# Designing a nanobody against a Methylovirgula ligni receiver domain

The target is a response regulator receiver domain-containing protein from Methylovirgula ligni, possibly a single domain of it: MTFKRLVPVILVVEDEALVRFAAVGMLEDAGFRMIEAANSDEALELLAADSDVQLLFTDVNTPGTINGFALARQVRDRWPQIGIMIASGKQVPQNEKLPAGYRFEQKPYSPAAIVRHARELTSGWRGPAPGTLHLAF

The starting binder is a 118-residue nanobody: QVQLQESGGGLVQAGGSLRLSCAASGTGSIFPVMGWYRQAPGKEREFVATIYINGSARYADSVKGRFTISRDNAKNTVYLQMNSLKPEDTAVYYCAVVILADLGNPYWGQGTQVTVSS

Backbone model:
Amino acid sequence: MTFKRLVPVILVVEDEALVRFAAVGMLEDAGFRMIEAANSDEALELLAADSDVQLLFTDVNTPGTINGFALARQVRDRWPQIGIMIASGKQVPQNEKLPAGYRFEQKPYSPAAIVRHARELTSGWRGPAPGTLHLAF
Amino acid sequence: QVQLQESGGGLVQAGGSLRLSCAASGTGSIFPVMGWYRQAPGKEREFVATIYINGSARYADSVKGRFTISRDNAKNTVYLQMNSLKPEDTAVYYCAVVILADLGNPYWGQGTQVTVSS
């Protein structure tokens, strides 16, 4: 029996294939395991099917039935253990006002910043463990 | 800033082949992903293929097995080898790149026409 090494799993939600593949490549190079969705509806289906996701990385303007803000809110409510990183081209809220486990990334963003923030938001993750991410919110 | 120079489009009969190329330039720019999109008349622009700097590639289902993307990192040039062309491949083909300093914002070429006659 071969055990998989525990690797943080990130769901990226991005409708633009080139941008999505850039995020995937960058985060895989940094040691994350990646799952992808092109819209919020796919993202919710994947999250309902895969309890191993530790971080949602989504754009504010994600297409689908709901946008990236509404997606992030649903994820927080339904899977409070999942950290949330939201990218936006608009002015981001000051981080001191965001609940723990959230990060708002203003475009343009650097690979180093995204990797660092992804590591911060996944650093306490040990699998589905009640309470730790809830306290971080 | 970022400049994209596409070439290789043209008219070809169904079953034929074309090779597109796109040279990207910009002082100090690194291009982690490069790719191709296309837009047929009256349709929205659609993804065709993309290639990461390490050579990993992805394709739209409609071109898988017929098209091959490759890149020359020394020249910052991406290629699209298009084989077994069909009339539905007729479109303007756009080169697209992402720079390392701004991964969320693609840069687009001017486009090159590919016409596949039956």

Numbering is sequential along each chain, without an antibody scheme. Every structure and outcome here is a prediction, and none rests on a binding measurement.

The site centres on a target helix bearing A17, L18, V19, F21, A22, G25, M26 and D29, flanked by E16, E36 and the stretch from K107 to P111. Initially, binder V33 and V98 pack on target L18, while T50 and Y52 meet target F21. Binder Y37 hydrogen-bonds to target E16, R58 forms a salt bridge with target E36, and CDR3 reaches target P108 and P111.

Each variant is compared with the incumbent, the best design so far.

## 1. Positions 102 and 104

Replacing D with R at position 102 and G with R at position 104, both in CDR3, is predicted to weaken binding. Binder R104 gains salt bridges to target E14 and D59 but sits near the positive target K107. Meanwhile, binder position 102 loses target P108, and L103 loses target P111. Repulsion and lost packing may outweigh the new charge pairs.

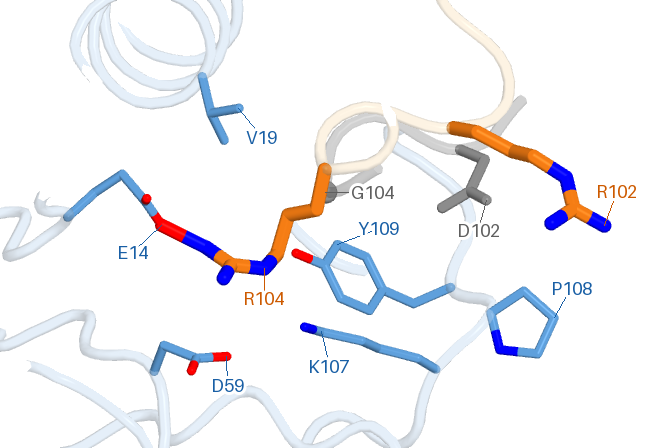
D to R at position 102 and G to R at position 104 near target E14, D59 and K107, with old side chains gray, new ones orange and target residues blue. Each close-up shows one of several predicted models, with close polar atoms joined by dashes; the text goes by what most predictions agree on, which may be fewer bonds.

## 2. Positions 100 and 102

With L to F at position 100 and D to G at position 102, predicted binding is essentially unchanged. Binder F100 packs on target P111 as leucine did, while G102 only grazes target P108 and Y109. The aspartate seems dispensable, and the starting design remains the incumbent.

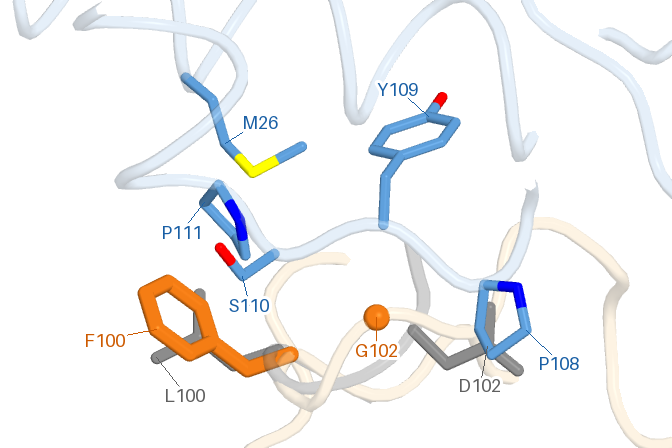
L to F at position 100 and D to G at position 102, beside target P108, Y109 and P111.

## 3. Positions 100 and 103

L to Y at position 100 and L to N at position 103 leave predicted binding about level. Binder Y100 keeps target P111. Polar N103 trades the leucine's contacts with target M26 and P111 for A22 and Y109, which may compensate. Neither replacement is kept.

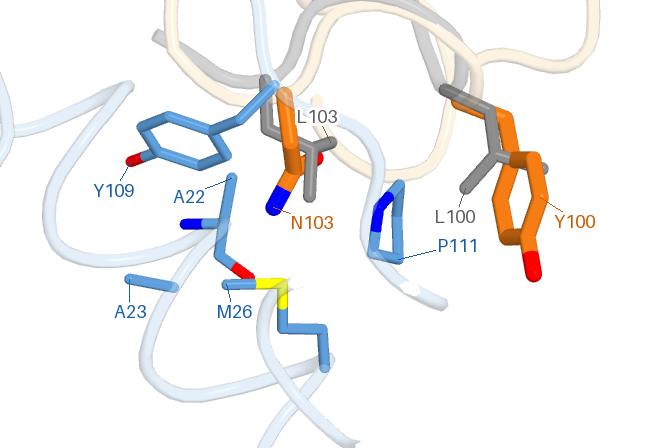
L to Y at position 100 and L to N at position 103, with target A22, M26, Y109 and P111.

## 4. Positions 52 and 102

Y to S at position 52, in CDR2, and D to G at position 102 are predicted to weaken binding greatly. Binder Y52 packed on target F21, G25 and D29 and hydrogen-bonded to the helix backbone; serine keeps only a hydrogen bond to D29. Since G102 was tolerated in variant 2, the missing ring is the likelier cause in this background.

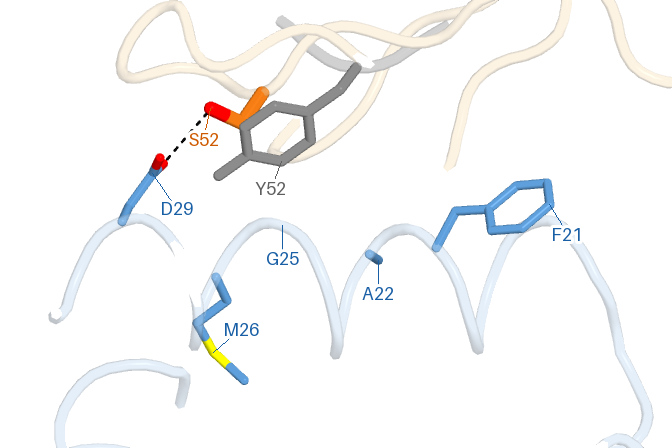
Y to S at position 52, facing target F21, G25, M26 and D29.

## 5. Positions 32 and 56

P to Y at position 32, in CDR1, and S to P at position 56, in CDR2, are predicted to strengthen binding, giving a new incumbent. Binder P32 had no stable contact, whereas Y32 packs on target A22 and hydrogen-bonds to the M26 backbone. Binder Y52 gives up target D29 and bonds to the F21 backbone.

Tyrosine suits such a surface, since its ring can cover a small side chain while its hydroxyl reaches backbone atoms. Binder P56 has no lasting contact but could stiffen its loop, so the credit cannot be divided.

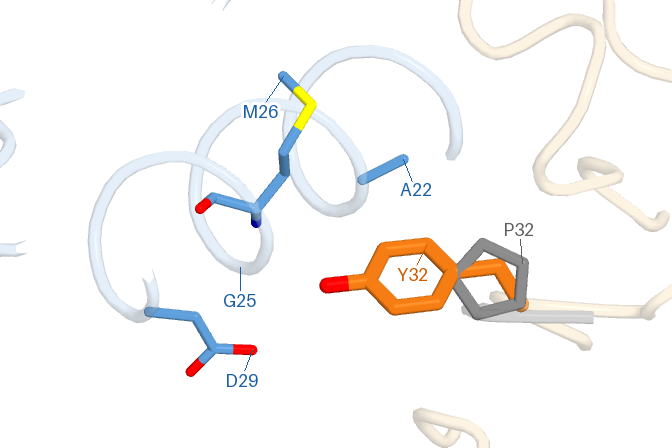
P to Y at position 32, alongside target A22, G25, M26 and D29.

## 6. Positions 50 and 52

T to W at position 50 and Y to M at position 52 bring a large predicted weakening of binding. Binder W50 adds target A17 to the threonine's contacts with L18 and F21, but F47 loses A17. Binder M52 preserves packing on target F21 and G25 without the backbone hydrogen bond. Tryptophan may crowd an already filled space.

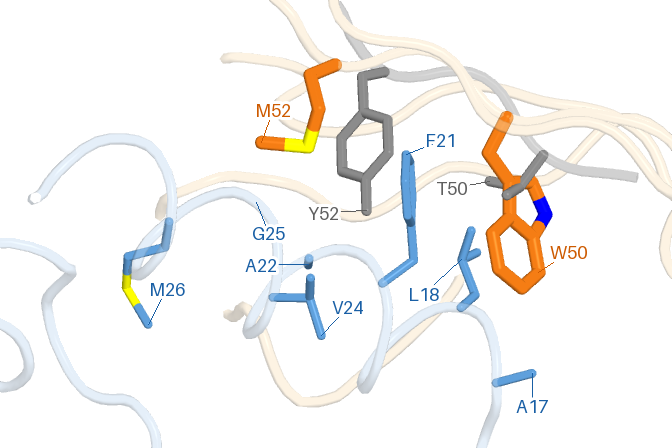
T to W at position 50 and Y to M at position 52, against target A17, L18, F21 and G25.

## 7. Positions 50, 100 and 103

T to Y at position 50, L to I at position 100 and L to V at position 103 are together predicted to weaken binding. All three keep their target partners, although binder V98 loses target V19. The contacts explain little, but a ring at position 50 again accompanies a loss.

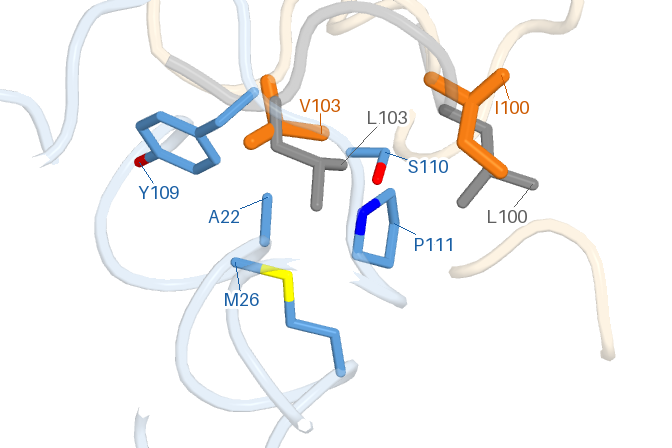
L to I at position 100 and L to V at position 103, near target M26, Y109 and P111.

## 8. Positions 35, 58 and 100

This variant combines G to F at position 35, R to G at position 58 and L to N at position 100, and is predicted to weaken binding severely. The complex cannot be modelled with confidence, so its contacts are unknown. Binder G35 lay close to target L18, perhaps leaving no room for a ring. Glycine at position 58 also cannot supply the arginine's salt bridge to target E36 or its packing on F21.

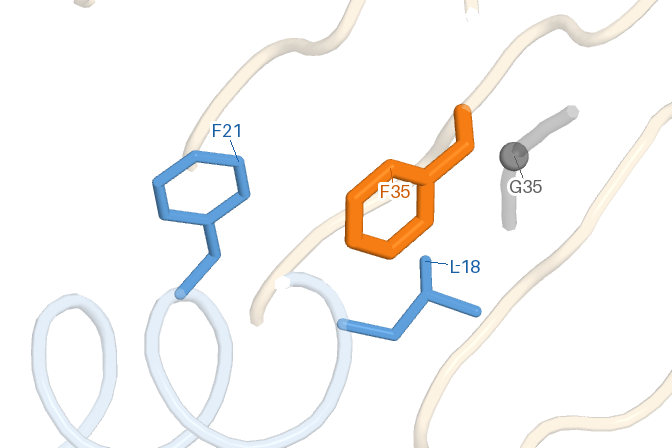
G to F at position 35, with target L18 and F21.

## 9. Positions 102 and 103

D to M at position 102 and L to N at position 103 are predicted to weaken binding. Binder M102 lets go of target P108. N103 only skims target K107 and P108, where leucine covered M26, Y109 and P111, and binder Y32 loses its hold on the helix. Unlike in variant 3, the asparagine finds no substitute packing, which may explain the difference.

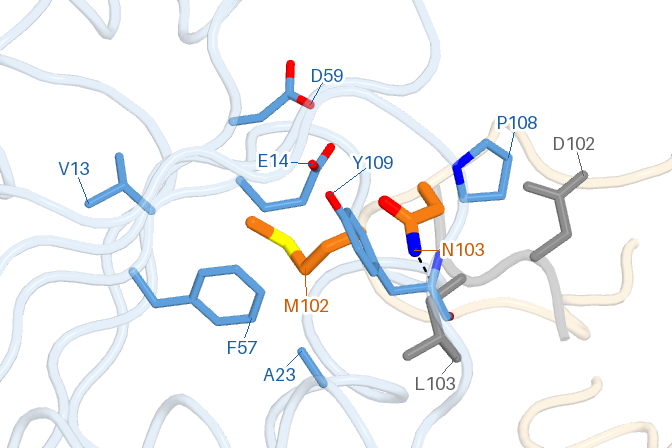
D to M at position 102 and L to N at position 103 near target P108 and Y109, with the old binder laid onto the new pose.

## 10. Positions 32 and 100

Y to L at position 32 and L to Q at position 100 make little difference to predicted binding, and the incumbent stays. Binder L32 still covers target A22 but loses the M26 backbone bond. Binder Y52 now bonds to that backbone and to target D29, possibly compensating. Even polar Q100 packs on target P111.

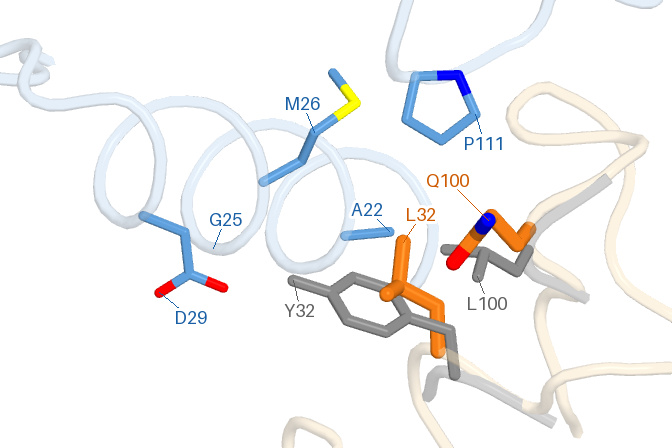
Y to L at position 32 and L to Q at position 100, with target A22, M26, D29 and P111.

## 11. Positions 52 and 101

After Y to S at position 52 and A to Q at position 101, predicted binding holds steady, and neither is kept. Binder S52 retains target F21 but loses its backbone bond and G25, while Q101, like alanine, scarcely reaches the target. Why is serine tolerated here, unlike in variant 4? Binder Y32 and a new hydrogen bond from binder N54 to target D29 may share the load.

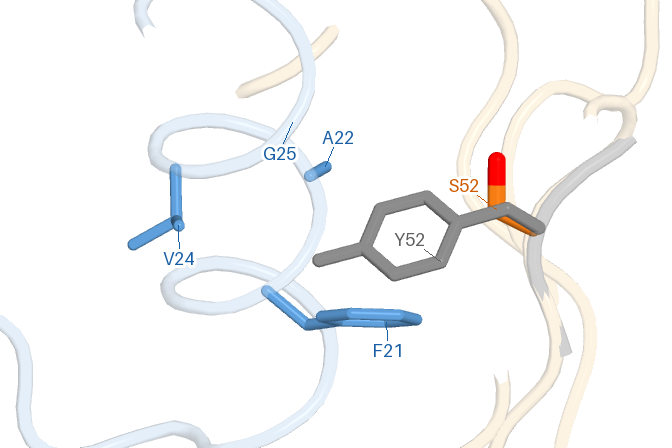
Y to S at position 52, opposite target F21, A22, V24 and G25.

## 12. Positions 52 and 100

Y to T at position 52 and L to I at position 100 are predicted to weaken binding. Binder T52 sheds the same contacts as serine just did, with no new bond nearby to offset them. I100 keeps target P111, but it also appeared in variant 7, so either replacement could be responsible.

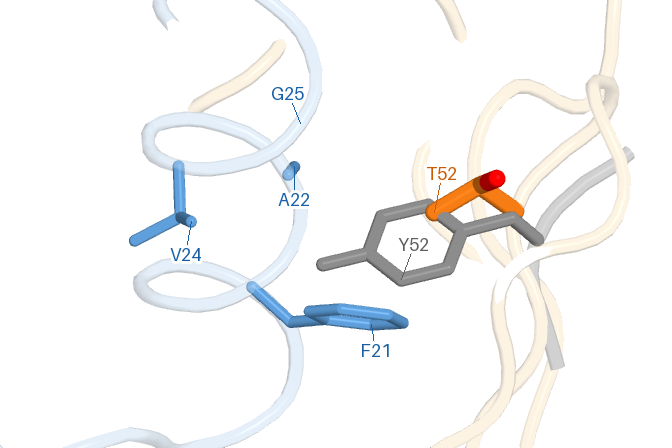
Y to T at position 52, opposite target F21, A22, V24 and G25.

## 13. Positions 57, 101 and 105

A to T at position 57, A to Q at position 101 and N to L at position 105 are predicted to strengthen binding, and all three enter the incumbent. Binder position 57 has no stable contact before or after. Q101 grazes target Y109, and L105 adds a light touch on target P108 to that on V19. These contacts do not explain the gain; an effect on loop shape is possible.

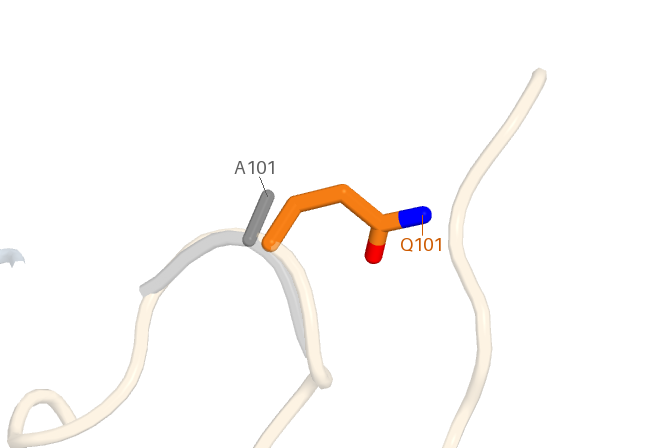
A to Q at position 101, with no target residue close enough to draw.

## 14. Positions 32, 52 and 106

Y to L at position 32, Y to S at position 52 and P to A at position 106 are predicted to weaken binding sharply. Binder L32 keeps only target A22, losing M26 packing and the backbone bonds to G25 and M26. S52 has no stable contact, and A106 loosens from target V19. Each tyrosine replacement was tolerated while the other tyrosine remained, suggesting that they cover for one another.

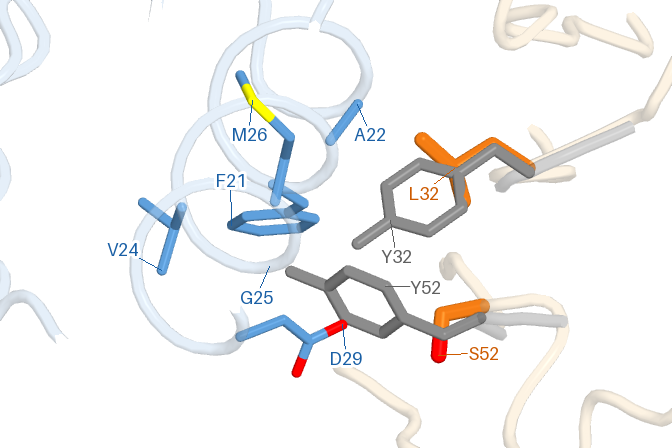
Y to L at position 32 and Y to S at position 52, along target F21, A22, G25 and M26.

## 15. Positions 32, 101 and 102

With Y to V at position 32, Q to L at position 101 and D to P at position 102, predicted binding weakens greatly. Binder V32 hardly reaches target A22, although Y52 takes over the backbone bonds to G25 and M26. Binder L101 gains target S110 and P111, and P102 keeps P108. Valine may be too short to cover A22 as leucine did, or proline may strain CDR3.

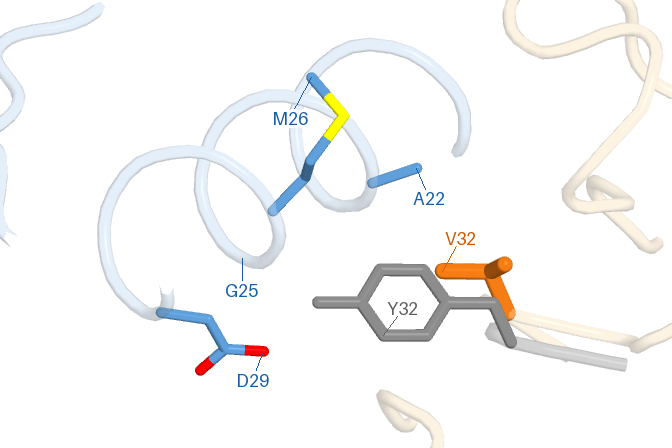
Y to V at position 32, near target A22, G25, M26 and D29.

## 16. Positions 100, 102 and 103

L to F at position 100, D to Y at position 102 and L to R at position 103 are predicted to weaken binding substantially. Binder F100 spreads onto target A22, M26 and Y109, while Y102 only brushes P108. R103 loses the leucine's packing and backbone hydrogen bond with target Y109, and binder Y32 loses A22 and its backbone bonds. F100 was tolerated earlier, so a charge unsuited to this hydrophobic patch is a plausible cause.

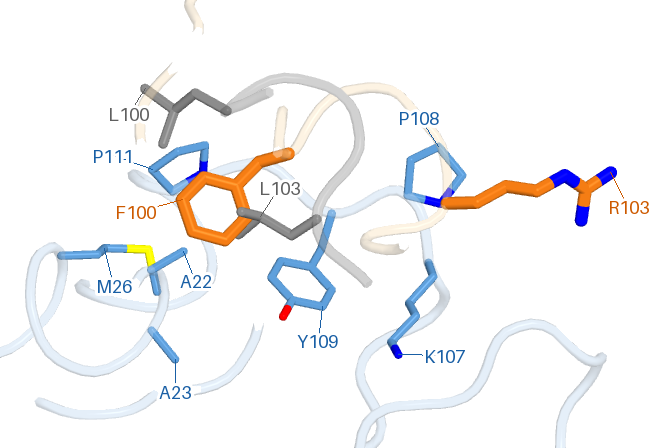
L to F at position 100 and L to R at position 103 near target M26, Y109 and P111, with the old binder laid onto the new pose.

## 17. Positions 102 and 106

D to K at position 102 and P to A at position 106 are predicted to strengthen binding, and both are kept. Binder K102 packs on target P108, as aspartate did, and A106 touches target V19 more lightly than proline. Binder G104 gains a backbone hydrogen bond to target K107, while Y32 loses its bond to G25. Removing proline may let CDR3 settle, though neither replacement is tested alone.

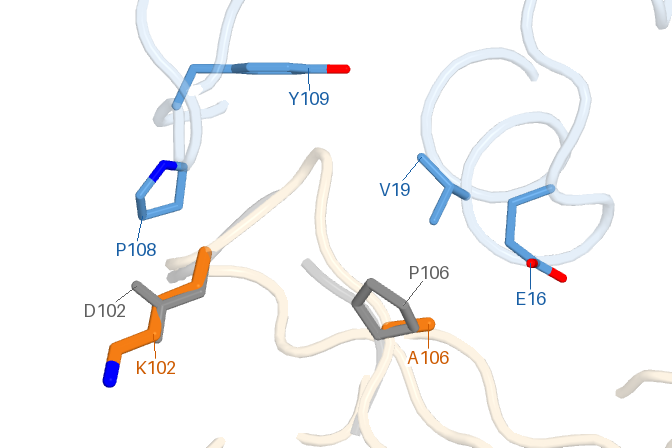
D to K at position 102 and P to A at position 106, with target E16, V19, P108 and Y109.

## What this target wants

Variant 17 is the best design overall: QVQLQESGGGLVQAGGSLRLSCAASGTGSIFYVMGWYRQAPGKEREFVATIYINGPTRYADSVKGRFTISRDNAKNTVYLQMNSLKPEDTAVYYCAVVILQKLGLAYWGQGTQVTVSS

It carries Y32, P56, T57, Q101, K102, L105 and A106. Its interface is modelled confidently, and it is predicted to bind far more strongly than the starting design.

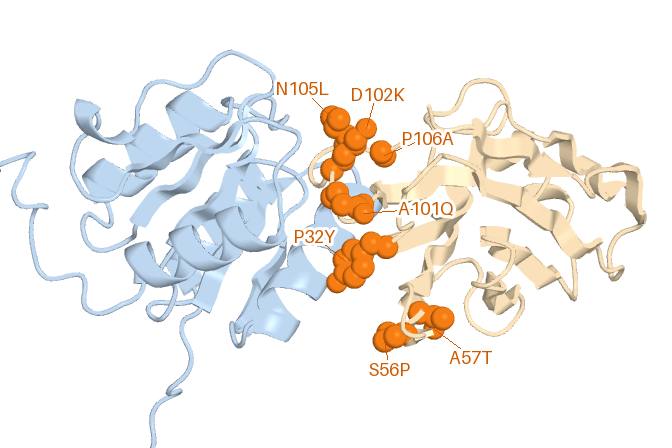
The final complex, with the target pale blue, the binder pale orange and side chains that differ from the start as orange spheres.

The predictions favor covering the target helix with binder tyrosines at positions 32 and 52, which combine packing with backbone hydrogen bonds. Binder V33, F47 and V98 supply hydrophobic packing around target L18, and Y37 bonds to target E16, although these residues were never varied. Keeping binder G35 and T50 small, and R58 paired with target E36, is also favored.

In CDR3, the predictions favor leucine at position 103 against target M26, Y109 and P111, with G104 bonding through its backbone to target K107. Binder position 100 accepts leucine, aromatic rings or glutamine against target P111, and position 102 can carry lysine against target P108.

The changes to avoid are removing both tyrosines, adding rings at positions 35 or 50, and placing arginine at 103 or 104. Each appeared only alongside other replacements, so these cautions remain inferences from predicted binding.